The target was a viral sporulation initiation factor.

Target sequence: MEKRIREELFNLGILSNRKGYAYIVDIMSNLDSALAIDGEIKKVAEKYGKSKDSIGSAVRNAVKTANHSLEVWKNYDCLTIKGFLTTMYYRTREESANE

Starting nanobody, with numbering sequential along each chain: EVQLVESGGGVVQPGGSLRLSCVASRINYRFYVMAWYRQTPGNQRDWLATIFGSSNTKYADSVKGRFTVSRDNAKNTVYLQMNSLRPEDTALYYCRDLVNNYWGQGTLVTVSS

Co-folded model of the target and the binder:
Amino acid sequence: MEKRIREELFNLGILSNRKGYAYIVDIMSNLDSALAIDGEIKKVAEKYGKSKDSIGSAVRNAVKTANHSLEVWKNYDCLTIKGFLTTMYYRTREESANE
Amino acid sequence: EVQLVESGGGVVQPGGSLRLSCVASRINYRFYVMAWYRQTPGNQRDWLATIFGSSNTKYADSVKGRFTVSRDNAKNTVYLQMNSLRPEDTALYYCRDLVNNYWGQGTLVTVSS
């Protein structure tokens, strides 16, 4: 799973030296459901000794600073944190009847 | 409040075609990541297809090549075109907004000789 997340981030042009990069990798690699995104953000905030808002701001900044003219960005038309991470979840995982 | 409403279900013979539609009840509702599922009695809902943004799609192997998901943002509508229908495609069909986790109530498709 982590490999697929890093490939998606590479294709999005999200740079690995951004704080938000590591946060996205950690959030996305431990998800079993898109419904658990908010809970996983909280766990990552605890891991890094940061507030949830700080995690969210770093993710938003990583998304904001990427080159949105890249073709893959056509898949990402909801750029709230929830919208972005949910889209990435369903792009990188097999779909399940139990969603 | 937003509700998703599926339509276009009905009775069709094997080998036939149907087009399902999914609309939102609210006039400026924006679809982002939308999916189609189906359910037979006593079973879980099975994922069929997902559309990301305007054109990128994924399909379950059981429907690949026969079903096509599309959307028309001007009409705020998502479609499922179903071709070469088989009796095992008989089910209640649902659309789902994956970002907001809204489900419709379903539209029944019956494929029988």

Every structure and outcome here reflects a model's prediction of the interface rather than a laboratory measurement.

The first trial paired Phe31Arg with Tyr32Gln in CDR1 and outperformed the starting design in silico. Phe31 had only grazed the target's Asp77, whereas Arg31 hydrogen-bonded to the backbone of Trp73 and leaned on Tyr76. Gln32 gave up the tyrosine's contacts with the target's Asp77 and Cys78. The whole binder also moved, so neither mutation could take sole credit. Both entered the baseline.

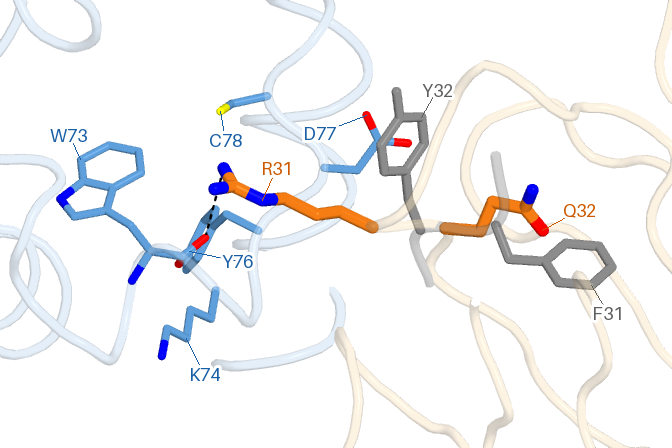
Phe31Arg and Tyr32Gln near target Trp73, Tyr76 and Asp77, with the old binder overlaid on the new pose, old side chains gray, new ones orange and target residues blue. Dashes in these pictures mark polar contacts in a single prediction; only those that persist from model to model count as bonds in the text.

Ser54Glu, in CDR2, underperformed the baseline by a wide margin. The serine had made no lasting contact, and the glutamate merely brushed the target's Lys74 despite their opposite charges. The binder's Phe52 meanwhile lost the target's Asn75 and Thr87, which may have mattered more than the contacts gained elsewhere.

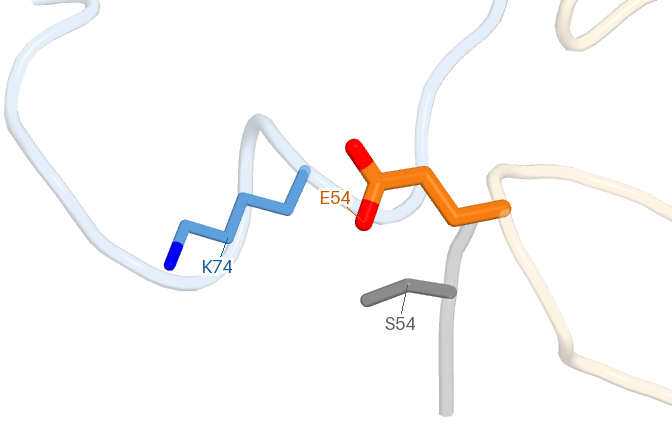
Ser54Glu beside target Lys74.

The third trial combined Ser54Glu with Asn56Ser, also in CDR2, and underperformed, though less severely. Glu54 now lay against the target's Lys74 and formed a backbone-to-backbone hydrogen bond with it. Ser56 kept the asparagine's contact with the target's Asn75 and its hydrogen bond to Arg91. The smaller neighbor perhaps let Glu54 settle, but the binder's Phe52 still lost Thr87. Neither mutation was kept.

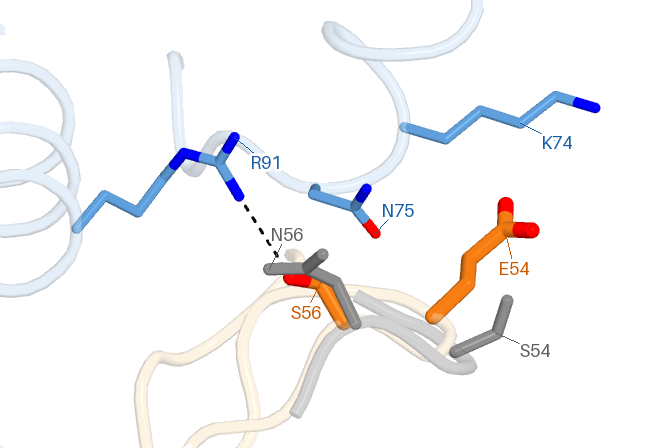
Asn56Ser and Ser54Glu with target Lys74, Asn75 and Arg91.

With Phe52Met in CDR2, the design fell far short of the baseline, and the model could no longer place it reliably. Phe52 had nestled among the target's Asn75, Thr87, Tyr90 and Arg91. Methionine is also hydrophobic, but a flexible chain was probably a poor substitute for a broad, rigid ring against these helical residues.

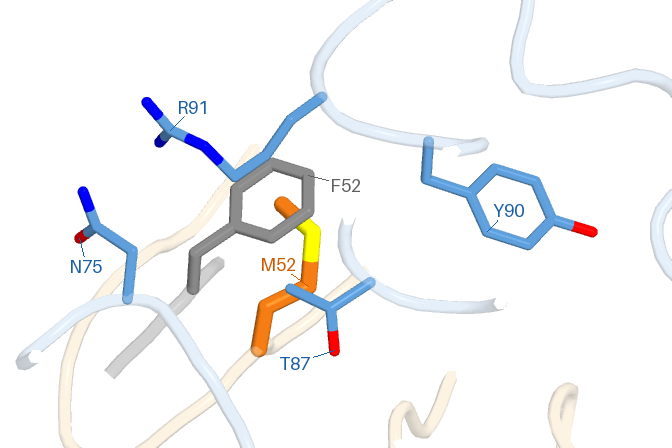
Phe52Met among target Asn75, Thr87, Tyr90 and Arg91.

Next came Arg31Ile together with Ser54Glu and Asn56Ser, a combination that outperformed the baseline in silico. Ile31 surrendered the arginine's contacts with the target's Trp73 and Tyr76 and only skimmed Leu79. Glu54 again engaged the target's Lys74, and Ser56 hydrogen-bonded to Asn75. The binder repositioned, bringing its Gln32 against the target's Asp77 and into a hydrogen bond with the Leu79 backbone.

Only Arg31Ile separated this design from the third trial, so it made the difference in this setting, plausibly by freeing CDR1 to sit better along the target's loop. All three mutations were carried forward.

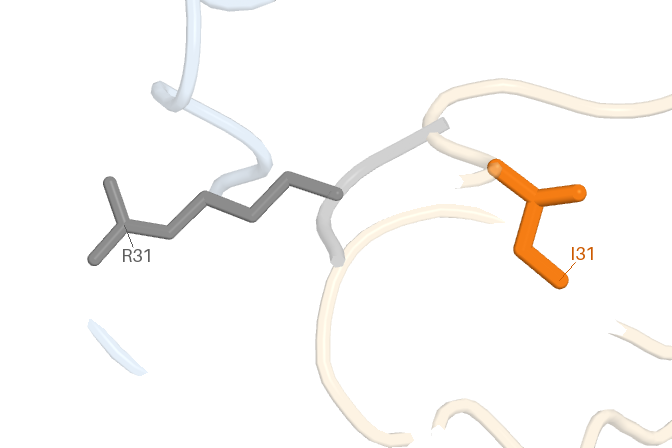
Arg31Ile, with the old binder overlaid on the new pose and no target residue near enough to draw.

Phe52Arg and Ser56Arg, joined by Arg96His in CDR3, underperformed heavily and left the binder's placement uncertain. Phe52 had rested on the target's Thr87, Tyr90 and Arg91, Ser56 had bonded to Asn75, and the binder's Arg96 had scarcely reached Leu35. Replacing the ring with a positive charge near the target's Arg91 was a likely cause, though the mutations could not be separated.

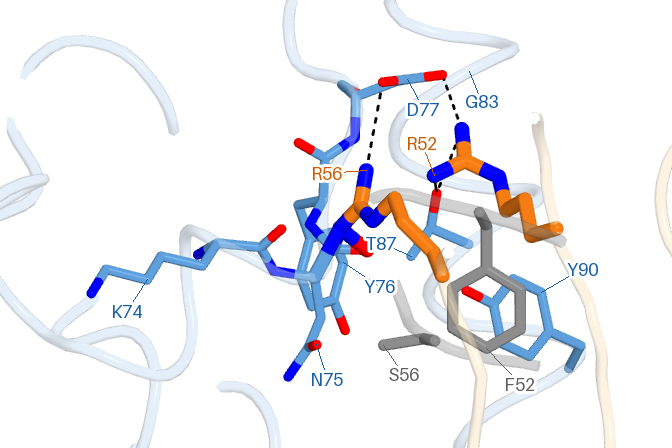
Phe52Arg and Ser56Arg near target Asn75, Thr87 and Tyr90.

The CDR1 pair Gln32Leu and Val33Thr also underperformed badly. Gln32 had hydrogen-bonded to the target's Thr80 and the Leu79 backbone, which a leucine side chain cannot do, and Leu32 retained only a contact with Asp77. Val33 had covered the target's Thr86, Thr87 and Tyr90 while its backbone bonded to Asp77, but the more polar Thr33 just grazed Thr87. Either loss could have been costly.

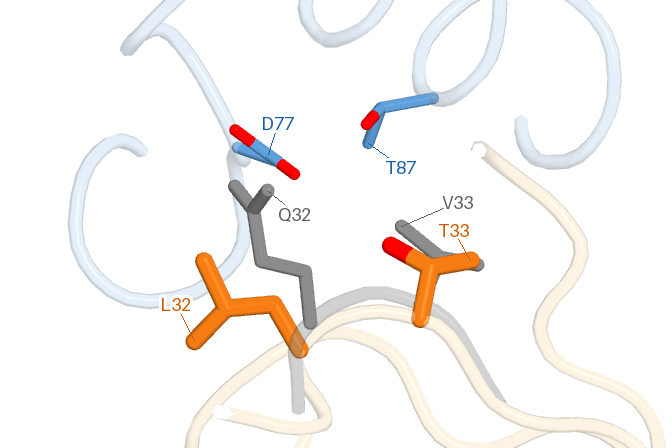
Gln32Leu and Val33Thr near target Asp77 and Thr87, with the old binder overlaid on the new pose.

Tried alone, Ser56Arg underperformed the baseline. The arginine preserved the hydrogen bond to the target's Asn75 and added some contact with that residue, so the contacts did not explain the decline. Positive charge near the target's Lys74 and Arg91 was one possible penalty.

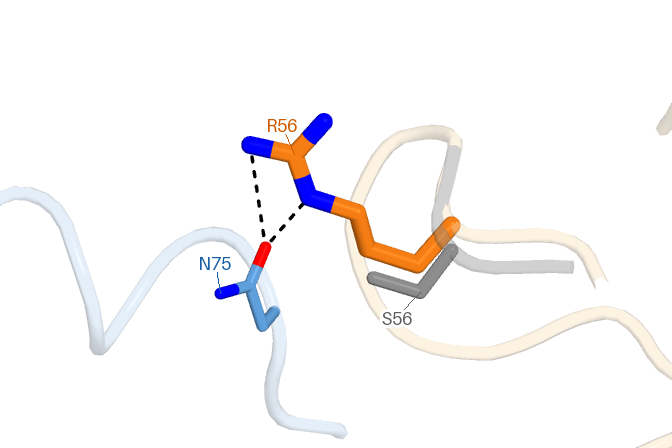
Ser56Arg beside target Asn75.

In CDR3, Val99His produced a steep drop in predicted performance. Val99 had fitted against the target's Lys82, Gly83 and Thr86. Histidine kept the backbone hydrogen bond to Lys82 but remained snug only against Thr86. Glycine leaves a shallow hollow on a helix, and compact valine presumably suited it better than a polar ring.

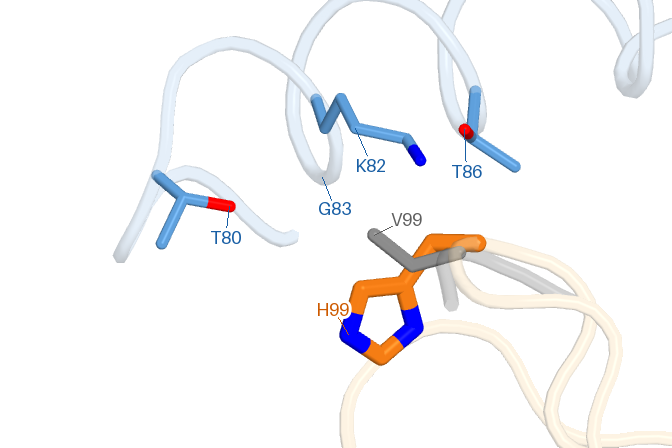
Val99His with target Lys82, Gly83 and Thr86.

Thr50Leu, at the start of CDR2, outperformed the baseline in silico. The threonine had had no consistent partner, while the longer leucine reached the target's Tyr90. No other contacts were notably gained or lost, so added hydrophobic contact with the aromatic ring was the simplest explanation. Leu50 joined the baseline.

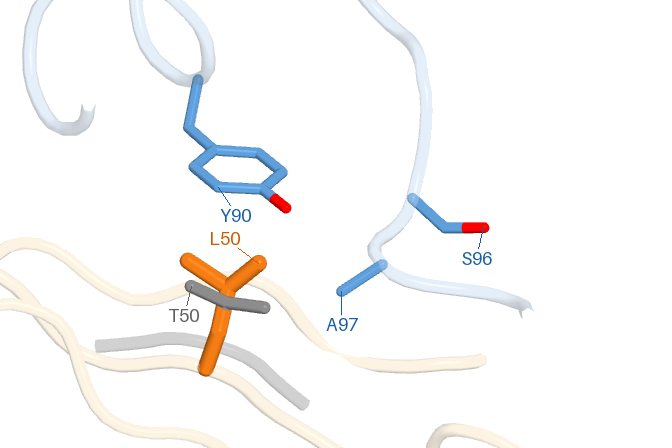
Thr50Leu with target Tyr90, Ser96 and Ala97.

A trial of Gln32Phe, Val33Leu and the reversion Leu50Thr greatly underperformed this baseline. Phe32 lay against the target's Asn75, Tyr76 and Asp77 but lacked the glutamine's hydrogen bonds. Leu33 kept Thr86 and Thr87 while losing Tyr90 and the backbone bond to Asp77, and Thr50 also let go of Tyr90. The binder's framework residues Tyr37 and Trp47 lost contacts with the target's C-terminal tail, and new polar contacts elsewhere apparently did not compensate.

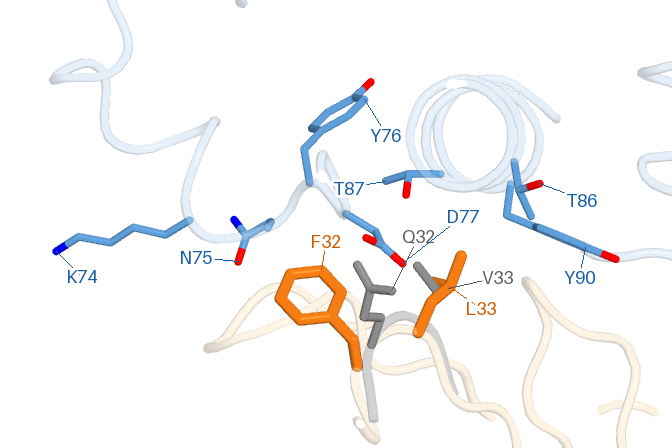
Gln32Phe and Val33Leu near target Asn75, Asp77, Thr86 and Thr87, with the old binder overlaid on the new pose.

Ile31Leu, Val33Ile and Leu50Thr together underperformed, but less sharply. Leu31 lost the isoleucine's faint touch on the target's Leu79. Ile33, branched near the backbone like valine, preserved the bond to the target's Asp77 and contacts with Thr86 and Tyr90, though not Thr87. Thr50 again fell away from Tyr90. Since leucine had outperformed threonine there, the reversion may have accounted for part of the decline.

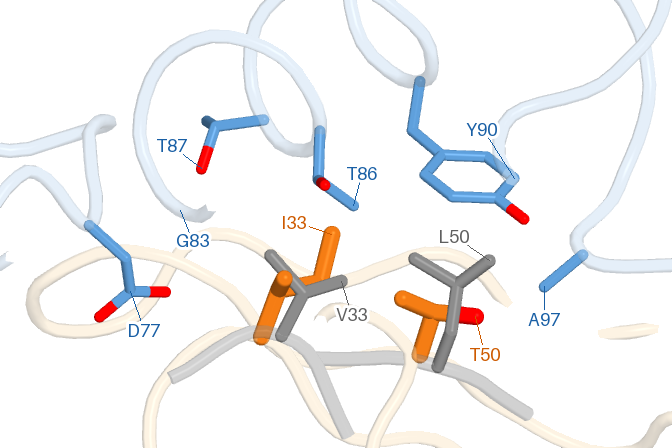
Val33Ile and Leu50Thr near target Asp77, Thr86, Thr87 and Tyr90.

Gly53Ala added a single methyl group to CDR2, and the design underperformed by a large margin. The glycine backbone had hydrogen-bonded to the target's Asp77, whereas alanine simply pressed against that residue. The binder's Gln32 also lost its bonds to the target's Leu79 and Thr80. This suggested that the close approach to Asp77 left no room for a side chain.

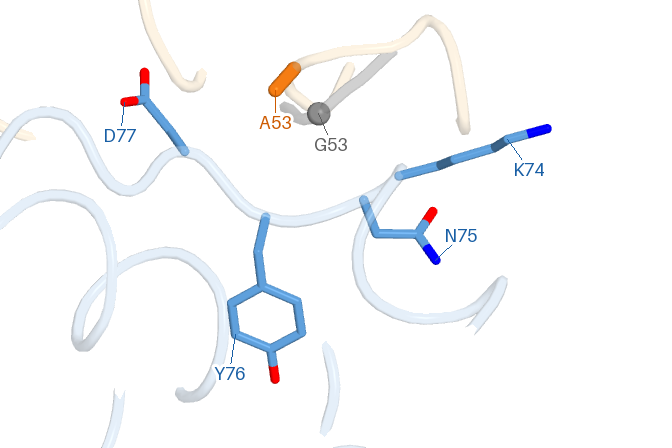
Gly53Ala with target Lys74, Asn75, Tyr76 and Asp77.

The CDR2 trio Phe52Asn, Glu54Gln and Lys58Asp fared far worse than the baseline in silico, yielding no dependable binding arrangement. Phe52 had contacted the target's Thr87 and Arg91, Glu54 had held Lys74, and Lys58 had donated hydrogen bonds to the backbone of Tyr90 and Arg93. Aspartate could not serve as that donor, and the ring at position 52 was gone again, but the blame could not be divided.

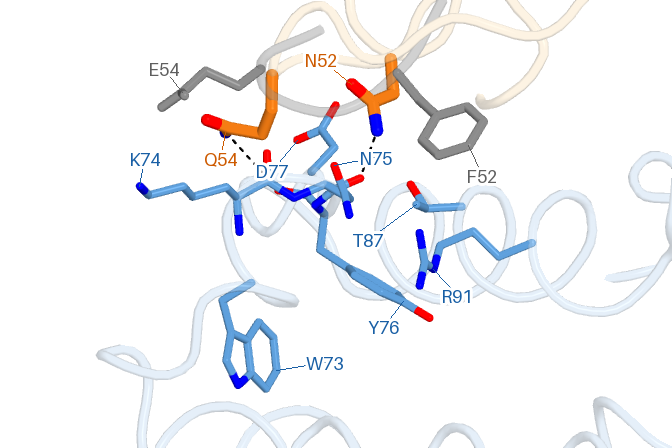
Phe52Asn and Glu54Gln near target Lys74, Thr87 and Arg91.

Gln32His, Ser56Thr and Arg96His markedly underperformed as a set. His32 only hovered near the target's Asp77, Leu79, Thr80 and Gly83, without the glutamine's hydrogen bonds. Thr56 kept the bond to the target's Asn75, and His96 shed contacts that had already been marginal. The binder's Val33 also lost its backbone bond to Asp77. Disruption of CDR1 seemed the likeliest cause, although it was not isolated.

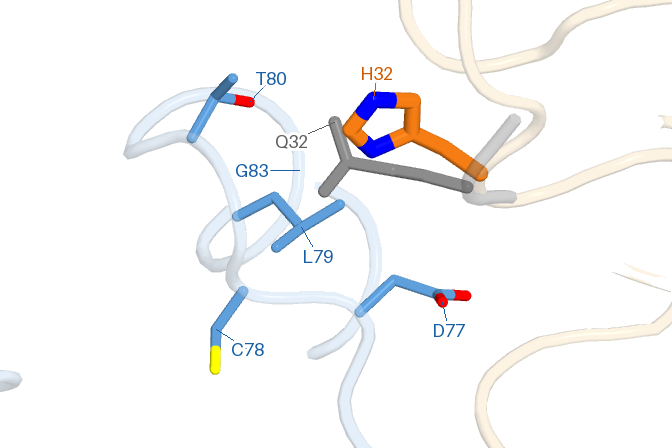
Gln32His with target Asp77, Leu79, Thr80 and Gly83.

Glu54Gly strongly underperformed the baseline. The backbone bond to the target's Lys74 survived, but the glutamate's close contact with it vanished, and the binder's Val33 and Gly53 both lost their bonds to Asp77. A second consecutive glycine may have made CDR2 too flexible. Given the earlier result with Ser54Glu alone, the glutamate's value appeared to depend on its surroundings.

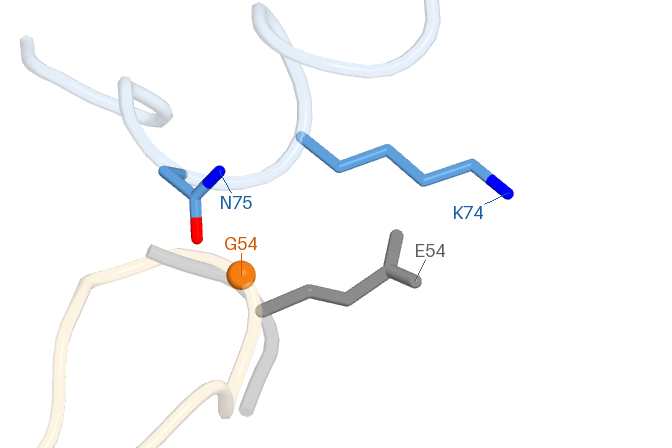
Glu54Gly beside target Lys74 and Asn75.

The best design was therefore the one from the Thr50Leu trial, carrying Phe31Ile, Tyr32Gln, Thr50Leu, Ser54Glu and Asn56Ser. It far outperformed the starting nanobody in silico, with a confidently predicted interface.

Final sequence: EVQLVESGGGVVQPGGSLRLSCVASRINYRIQVMAWYRQTPGNQRDWLALIFGESSTKYADSVKGRFTVSRDNAKNTVYLQMNSLRPEDTALYYCRDLVNNYWGQGTLVTVSS

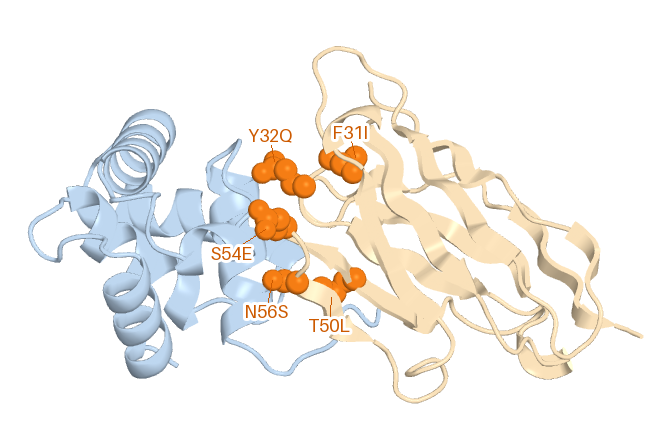
The whole final complex, with the target pale blue, the binder pale orange and side chains that differ from the start as orange spheres.

The predictions favored a binder that hydrogen-bonded to the target's loop from Asp77 to Thr80 while covering the neighboring helix with hydrophobic side chains. At the loop, that meant Gln32 for its polar reach, the backbones of Val33 and Gly53 close to Asp77, and a salt bridge from framework Arg71. On the helix, it meant compact Val33 against Thr86 and Thr87, Val99 over Gly83, Leu50 and Leu98 against Tyr90, and aromatic Phe52 across Thr87 and Arg91.

Around this core, the binder's Lys58 supplied hydrogen bonds to the target's backbone, and its Tyr37 and Trp47 held the target's tail. Glu54 and a small Ser56 suited the target's Lys74 and Asn75, but paid off only once Ile31 had replaced arginine. The predictions argued against replacing the ring at binder position 52, adding a side chain at 53, or placing glycine at 54, arginine at 56 or histidine at 99. Every design that gave up Gln32 also underperformed, although always alongside other mutations.